The target is a DUF1707 SHOCT-like domain-containing protein from Corynebacterium, possibly just one domain of it. The site is a mostly helical surface with a few loop residues, and the binder is a nanobody.

Target sequence: MDDHLRLSDNERISAMSALATHFTEGRLDTSEFDERTLAASQAKTRGDLRPLFDDLPGQLPAALDGARR

Starting nanobody: QVQLVESGGGLVQAGGSLRLSCAASGNISKSYLLGWYRQTPGSQRELVATIATYANDDAGNTNYVDSVKGRFTISGDNAKNTVYLQMSSLKPEDTAVYYCNLLQLASGGDSAESYWGQGTQVTVSS

Predicted structure:
């Protein structure tokens, strides 16, 4: 995982959309969704995104999709 | 600066349909996340549906809360900078003020911008 690689605008938007999926599935409450989408929108590197998804299951956004578990 | 104007709300009988529009004007990024939210008096705004729009003009991912899946459809027209919420099989529980929100990124990703519309009332009578 290359956490220092910088994100594109599309990758930030994709991360926010992935967070919206988790919110609609009930894994995030409104406050958590708001906080994490703001953080995702301001993320500069893959390492900035990773903590936002560490406690969430399922498909990772494309910028973080480098390992199987 | 971006301005969002919702339209298409109104009074409709249960089982009916409405189509909401969110028209965006101003300095709109090529990539953004647009969401429809709804709010009843005394409650916080609740997410209803989102659509992500990407700079390469791909139709982005859509998401819906469970209570509207199969009944509501979010879609976009990038040429008009407009996003729609098609609402079908409406229930009294869908009564709310509906707001659109646009979250976009400045070129280069240095800042996030969030904009809200003024809202449009949807009232579903039994």
């Amino acid at each position: 995982m290359d956490d220092h690689l910088r994100l594109s605008d599309n990758e930030r938007i994709s991360a926010m959309s992935a967070l919206a999926t988790h919110f609609t599935e009930g894994r995030l409450d409104t406050s958590e969704f708001d906080e994490r989408t703001l953080a995702a929108s301001q993320a500069k590197t893959r390492g900035d995104l990773r903590p936002l998804f560490d406690d969430l299951p399922g498909q990772l956004p494309a910028a973080l999709d480098g390992a199987r578990r | 600066q971006v301005q969002l104007v919702e339209s298409g709300g109104g009074l409709v009988q249960a089982g009916g349909s409405l189509r909401l529009s969110c028209a965006a004007s101003g300095n709109i990024s090529k990539s953004y996340l647009l969401g429809w939210y709804r709010q009843t008096p005394g409650s916080q705004r609740e997410l209803v549906a989102t659509i992500a729009t990407y700079a390469n003009d791909d139709a982005g991912n859509t998401n819906y809360v469970d209570s509207v899946k199969g009944r509501f459809t979010i879609s976009g027209d990038n040429a008009k900078n407009t996003v729609y919420l098609q609402m079908s099989s409406l229930k009294p529980e869908d009564t709310a003020v509906y707001y659109c929100n646009l979250l976009q990124l400045a070129s280069g990703g240095d800042s996030a911008e969030s904009y809200w519309g003024q809202g449009t009332q949807v009232t579903v009578s039994s």

Residues are numbered sequentially along each chain, not by an antibody scheme. Every structure and binding outcome here is computed rather than measured. Each mutant is compared with the parent sequence, the best design up to that point, and all edits are to the nanobody.

## Mutant 1

What happens to binding with Leu33Arg + Gly108Pro? It likely goes down. In the parent sequence, CDR1's Leu33 rests against target Met16, while CDR3's Gly108 only grazes target Asp9 and Arg12. The mutant has no reliable pose. A charge may suit the greasy methionine poorly, though proline could also distort CDR3.

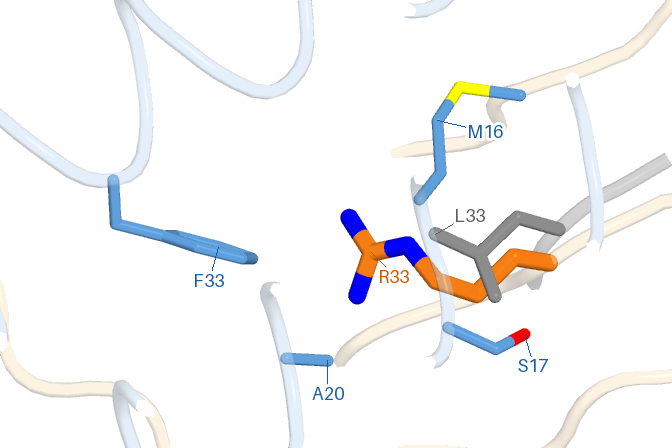
Leu33Arg near target Met16, Ser17, Ala20 and Phe33, with the old side chain gray, the new one orange and target residues blue. Only one of the repeated predictions is pictured each time, with dashes for its possible hydrogen bonds; a bond that most other predictions lack is treated as absent in the text.

## Mutant 2

Does Tyr32Asn + Ala112Leu reduce binding? No, it is predicted to increase it greatly. CDR1 position 32 only brushes target Ile13, before and after. In CDR3, Leu112 keeps alanine's contact with target Ser41 and also reaches target Leu38, while framework Leu47 shifts from target Phe33 toward Ala20 and Thr24. Added nonpolar contact is a plausible cause, but the edits are not tested separately. Both enter the parent sequence.

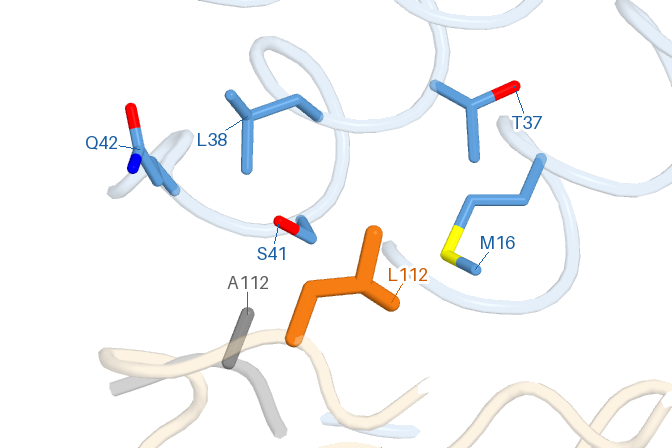
Ala112Leu beside target Leu38 and Ser41.

## Mutant 3

Is Asn32Thr + Leu33Ile tighter, looser or the same? Much looser, by prediction. Binder Asn32 is peripheral, but Leu33 lies against target Met16 and Ser17, and the mutant finds no dependable pose. Isoleucine is just as greasy as leucine but branches nearer the backbone, so shape may matter here.

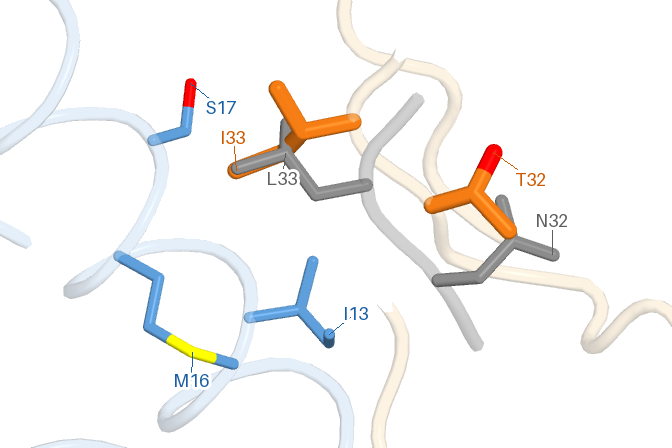
Asn32Thr + Leu33Ile near target Ile13, Met16 and Ser17.

## Mutant 4

Would Tyr54Glu + Leu112Ser leave binding unaffected? No, it is expected to drop sharply. CDR2's Tyr54 covers target Asn10, Ile13 and Ser14, which glutamate hardly reaches. Binder Ser112 hydrogen-bonds to target Ser41 but gives up leucine's packing on Ser41 and Leu38. The new bond apparently cannot repay the loss of two nonpolar surfaces.

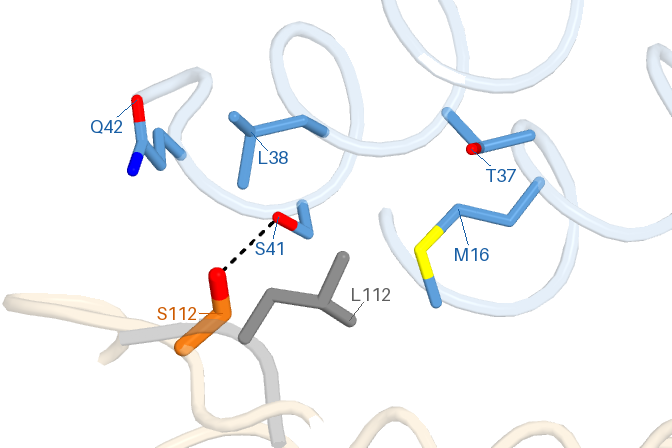
Leu112Ser beside target Leu38 and Ser41.

## Mutant 5

Would swapping the parent sequence for Thr50Leu + Leu103Ile improve our hit? No, it is a large predicted setback. CDR2's Thr50 skims target Ala20, and CDR3's Leu103 leans on target Met16. The mutant cannot be placed with confidence, so crowding at 50 and altered branching at 103 both remain possible causes.

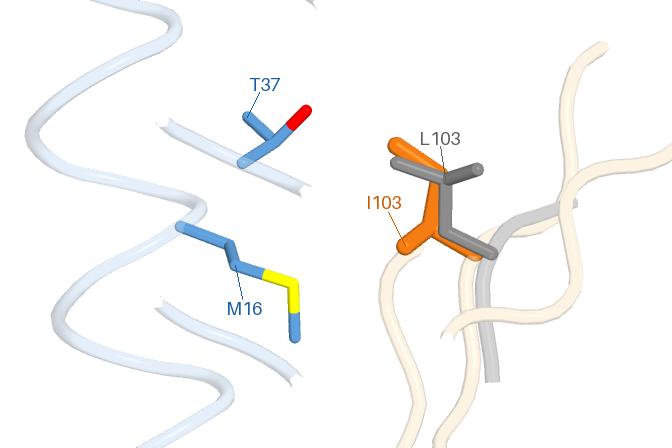
Leu103Ile near target Met16 and Thr37.

## Mutant 6

Does Gly108Ile + Gly109Thr improve binding? No, the model shows a regression. Neither new CDR3 residue holds a target contact, whereas Gly109 lightly touches target Asp9, Arg12 and Ser41. Binder Ser31 gains contact with Asp9. These contacts explain little; perhaps the loop needs glycine's flexibility.

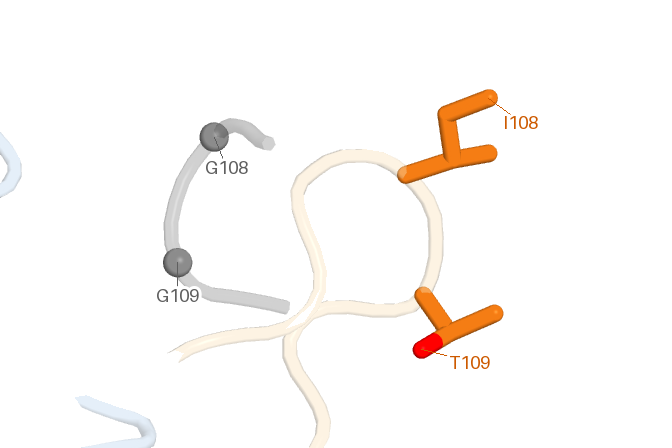
Gly108Ile + Gly109Thr, with the old binder laid onto the new pose and no target residue close enough to draw.

## Mutant 7

What happens to binding with Ser31Arg + Thr53Pro? It likely falls steeply. CDR1's Ser31 hydrogen-bonds to target Asn10, and CDR2's Thr53 grazes target Ile13. No trustworthy pose remains. Arginine may be too long for serine's place, or proline may bend CDR2.

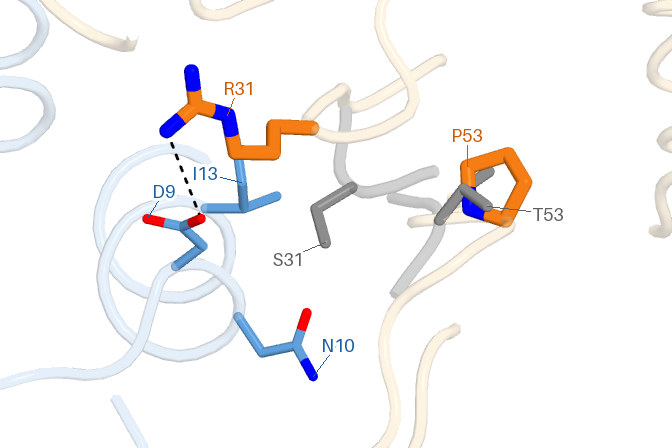
Ser31Arg + Thr53Pro near target Asp9, Asn10 and Ile13.

## Mutant 8

Does Leu33Gly + Leu103Val reduce binding? Yes, the predicted reduction is large. Both binder leucines press on target Met16, and the mutant has no settled pose. Removing one side chain and shortening the other probably leaves the methionine poorly covered.

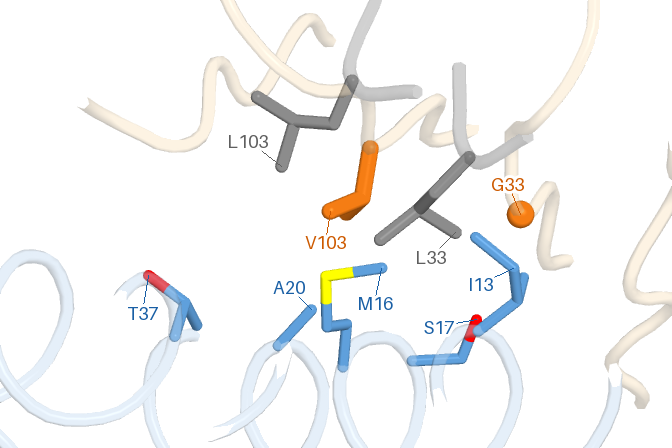
Leu33Gly + Leu103Val around target Met16, with Ser17 and Thr37.

## Mutant 9

Is Leu105Gly + Gly108Pro tighter, looser or the same? Far looser, in the model. CDR3's Leu105 spans target Asp9, Arg12, Ile13 and Ser41, while glycine holds none of them. Position 108 makes no lasting contact either way. Vacating that patch with nothing to refill it is probably costly, and proline may contribute.

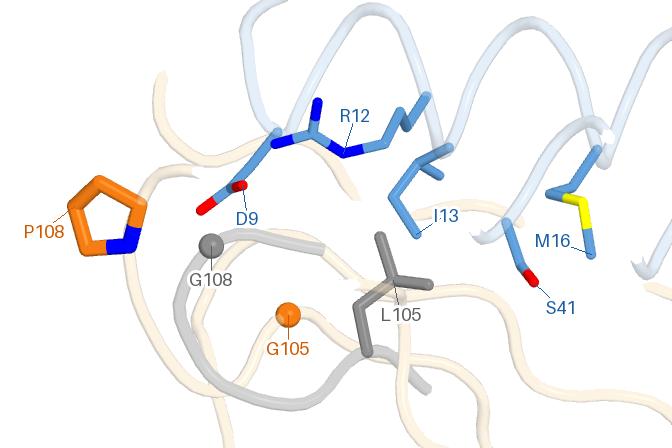
Leu105Gly + Gly108Pro with target Asp9, Arg12, Ile13 and Ser41.

## Mutant 10

Would Leu33Thr + Leu105Lys leave binding unaffected? No, a heavy drop is predicted. The edits replace the binder leucines covering target Met16 and Ile13 with polar residues, and no convincing pose emerges. Lysine could pair with target Asp9, but it could equally be repelled by target Arg12.

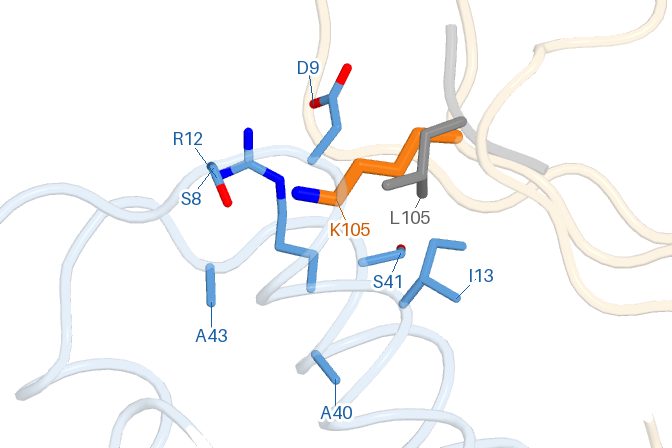
Leu105Lys laid onto the earlier design's pose, near target Asp9, Arg12, Ile13 and Ser41.

## Mutant 11

Would swapping the parent sequence for Asn32Leu + Ala55Gln improve our hit? No, it is a major computed setback. Binder Asn32 scarcely meets target Ile13, and CDR2's Ala55 bonds to target Asn10 through its backbone, which glutamine could also do. The pose becomes uncertain, and the old contacts do not say why.

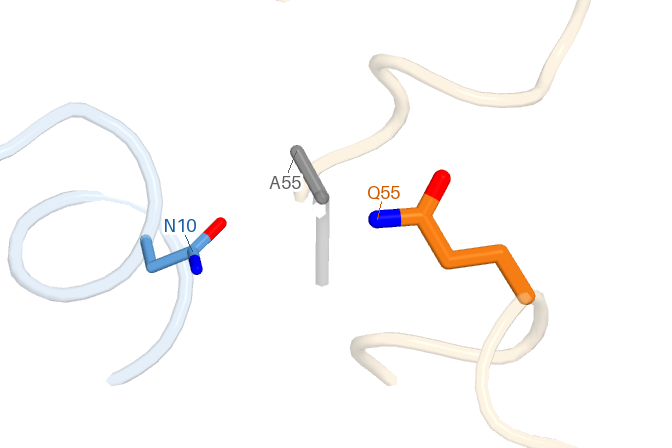
Ala55Gln laid onto the earlier design's pose, beside target Asn10.

## Mutant 12

Does Tyr54Leu + Ala55Asp improve binding? Yes, the prediction is an improvement. Binder Leu54 keeps tyrosine's packing on target Asn10 and Ile13, though not Ser14, and Asp55 retains the backbone bond to Asn10. Two framework contacts are also lost, so the contacts do not explain the gain. Leucine may at least suit Ile13 better than glutamate does. Both edits are carried forward.

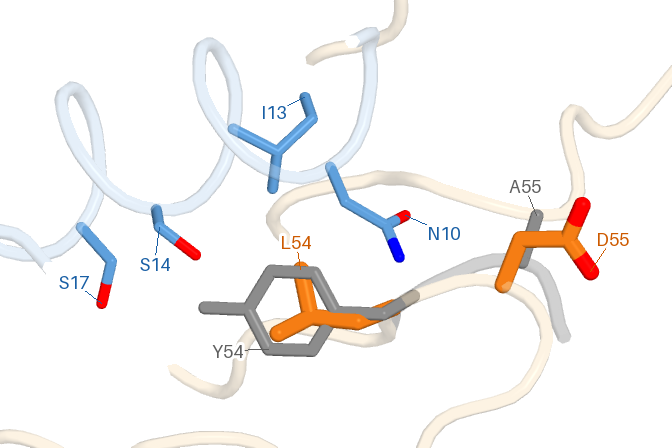
Tyr54Leu + Ala55Asp near target Asn10, Ile13 and Ser14.

## Mutant 13

What happens to binding with Leu103Trp + Leu105Ser? It likely goes up. Binder Trp103 keeps target Met16 and extends to Thr37 and Ser41. Binder Ser105 trades broad packing for a hydrogen bond to target Asp9. Meanwhile, binder Leu112 leaves target Leu38 and covers the patch Leu105 vacates. This refilling may explain why a small residue works at 105 here, unlike in mutant 9. Both edits join the parent sequence.

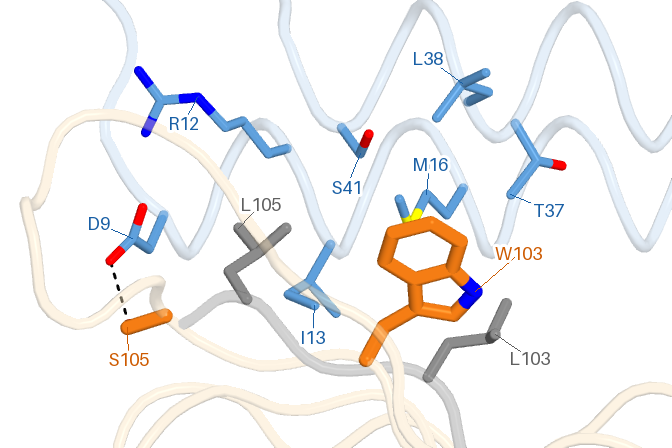
Leu103Trp + Leu105Ser with target Asp9, Met16, Thr37 and Ser41.

## Mutant 14

Does Asp110Pro + Ser111Gly reduce binding? No, predicted binding holds. CDR3's Asp110 forms salt bridges with target Arg6 and Arg12 and backbone bonds with Arg12 and Lys44, all of which proline merely brushes. Position 111 stays marginal. The contacts would suggest a loss, but exposed salt bridges can be worth little when water competes. The parent sequence stays.

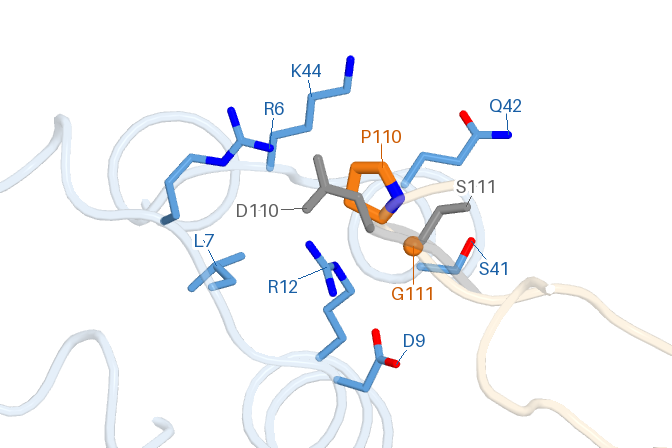
Asp110Pro + Ser111Gly near target Arg6, Arg12 and Lys44.

## Mutant 15

Is Asp55Asn + Ser105Trp tighter, looser or the same? It is modelled as much looser. Binder position 55 now only skims target Asn10 with either residue. Trp105 lies on target Asp9 and Arg12 but lacks serine's hydrogen bond, and binder Asp110 loses its links to both target arginines. Since mutant 14 tolerates losing those links, crowding or the missing Asp9 bond seems a likelier cause.

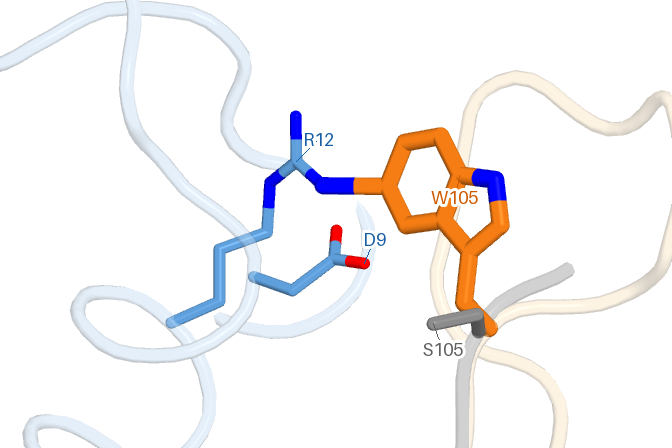
Ser105Trp beside target Asp9 and Arg12.

## Mutant 16

Would Ser111Met + Leu112Lys leave binding unaffected? No, it is predicted to drop a long way. Binder Leu112 nestles among target Asp9, Arg12, Ile13, Met16 and Ser41, bonding backbone to backbone with Ser41. Lysine keeps none of this, and binder Asp110 loses its salt bridges. Binder Met111 reaches Ile13 and Ser41 but evidently does not compensate. This largely nonpolar niche probably disfavors a charge.

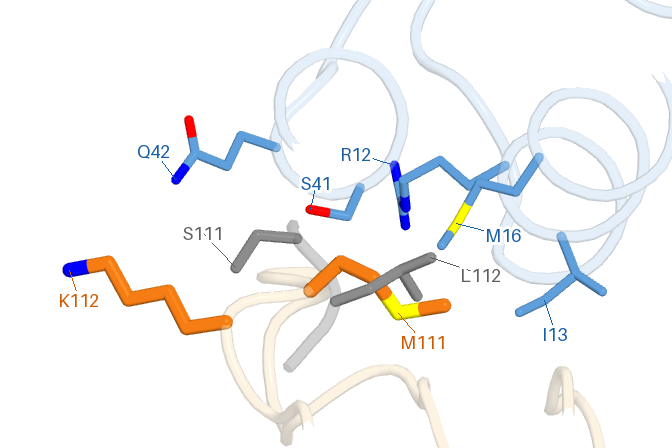
Ser111Met + Leu112Lys, with the old binder laid onto the new pose, near target Ile13, Met16 and Ser41.

## Mutant 17

Would swapping the parent sequence for Ser111Ile + Leu112Phe improve our hit? No, it is an expected setback. Binder Phe112 keeps leucine's contacts, and Ile111 settles against target Gln42. However, binder Ser105 loses its bond to target Asp9, and Asp110 loses bonds to target Arg12 and Lys44. The extra bulk may nudge the loop out of place.

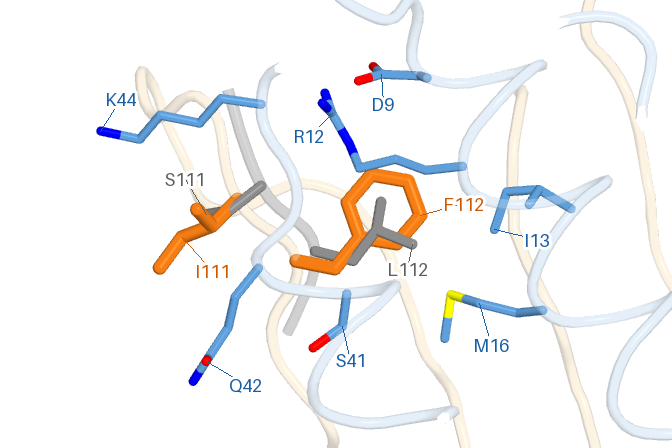
Ser111Ile + Leu112Phe among target Asp9, Arg12, Met16, Ser41 and Gln42.

## Mutant 18

Does Ser31Asn + Ser111Ala improve binding? No, it is predicted to be neither better nor worse. Binder Asn31 gives up serine's hydrogen bond to target Asn10 but packs against Asp9 and Asn10. Ala111 stays peripheral, and binder Asp110 loses its backbone bond to target Lys44. These modest changes may cancel, and the parent sequence is retained.

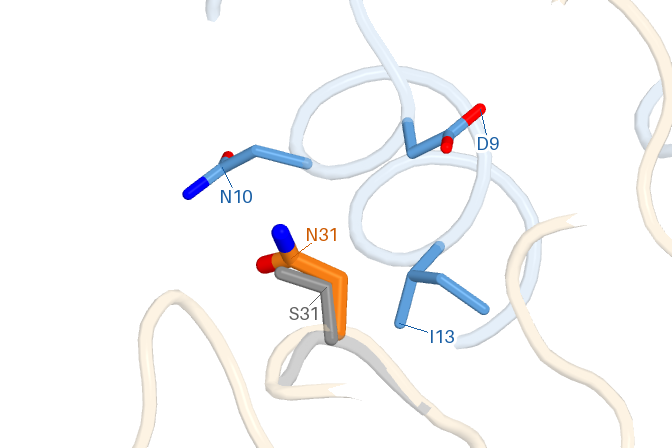
Ser31Asn near target Asp9, Asn10 and Ile13.

## What this target wants

The best design is mutant 13, carrying Tyr32Asn + Tyr54Leu + Ala55Asp + Leu103Trp + Leu105Ser + Ala112Leu. Its modelled interface is confident, and its predicted binding is far better than the starting nanobody's.

Final sequence: QVQLVESGGGLVQAGGSLRLSCAASGNISKSNLLGWYRQTPGSQRELVATIATLDNDDAGNTNYVDSVKGRFTISGDNAKNTVYLQMSSLKPEDTAVYYCNLWQSASGGDSLESYWGQGTQVTVSS

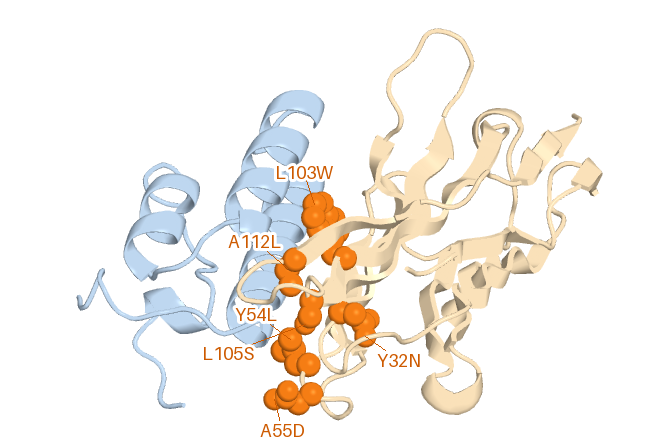
The final complex, with the target pale blue, the binder pale orange and side chains that differ from the start as orange spheres.

Because edits come in pairs, single-position lessons are inferences. The predictions favor nonpolar cover over target Ile13, Met16 and Ser41, supplied by binder Leu33, Leu54, Trp103 and Leu112. With Trp103 and Leu112 in place, they favor a small hydrogen-bonding residue at binder 105, facing target Asp9. The unedited framework adds Leu47 against target Phe23 and Phe33, and Asn63 bonded to target Ser17 and Thr21. Binder positions 31 and 111 accept some small substitutions, and Asp110's salt bridges appear dispensable.

The predictions disfavor replacing Leu33, putting a charge at 54 or 112, and using isoleucine or valine at 103. They also weigh against replacing the glycines at 108 and 109, or adding bulk at 105, 111 and 112 once CDR3 is closely packed.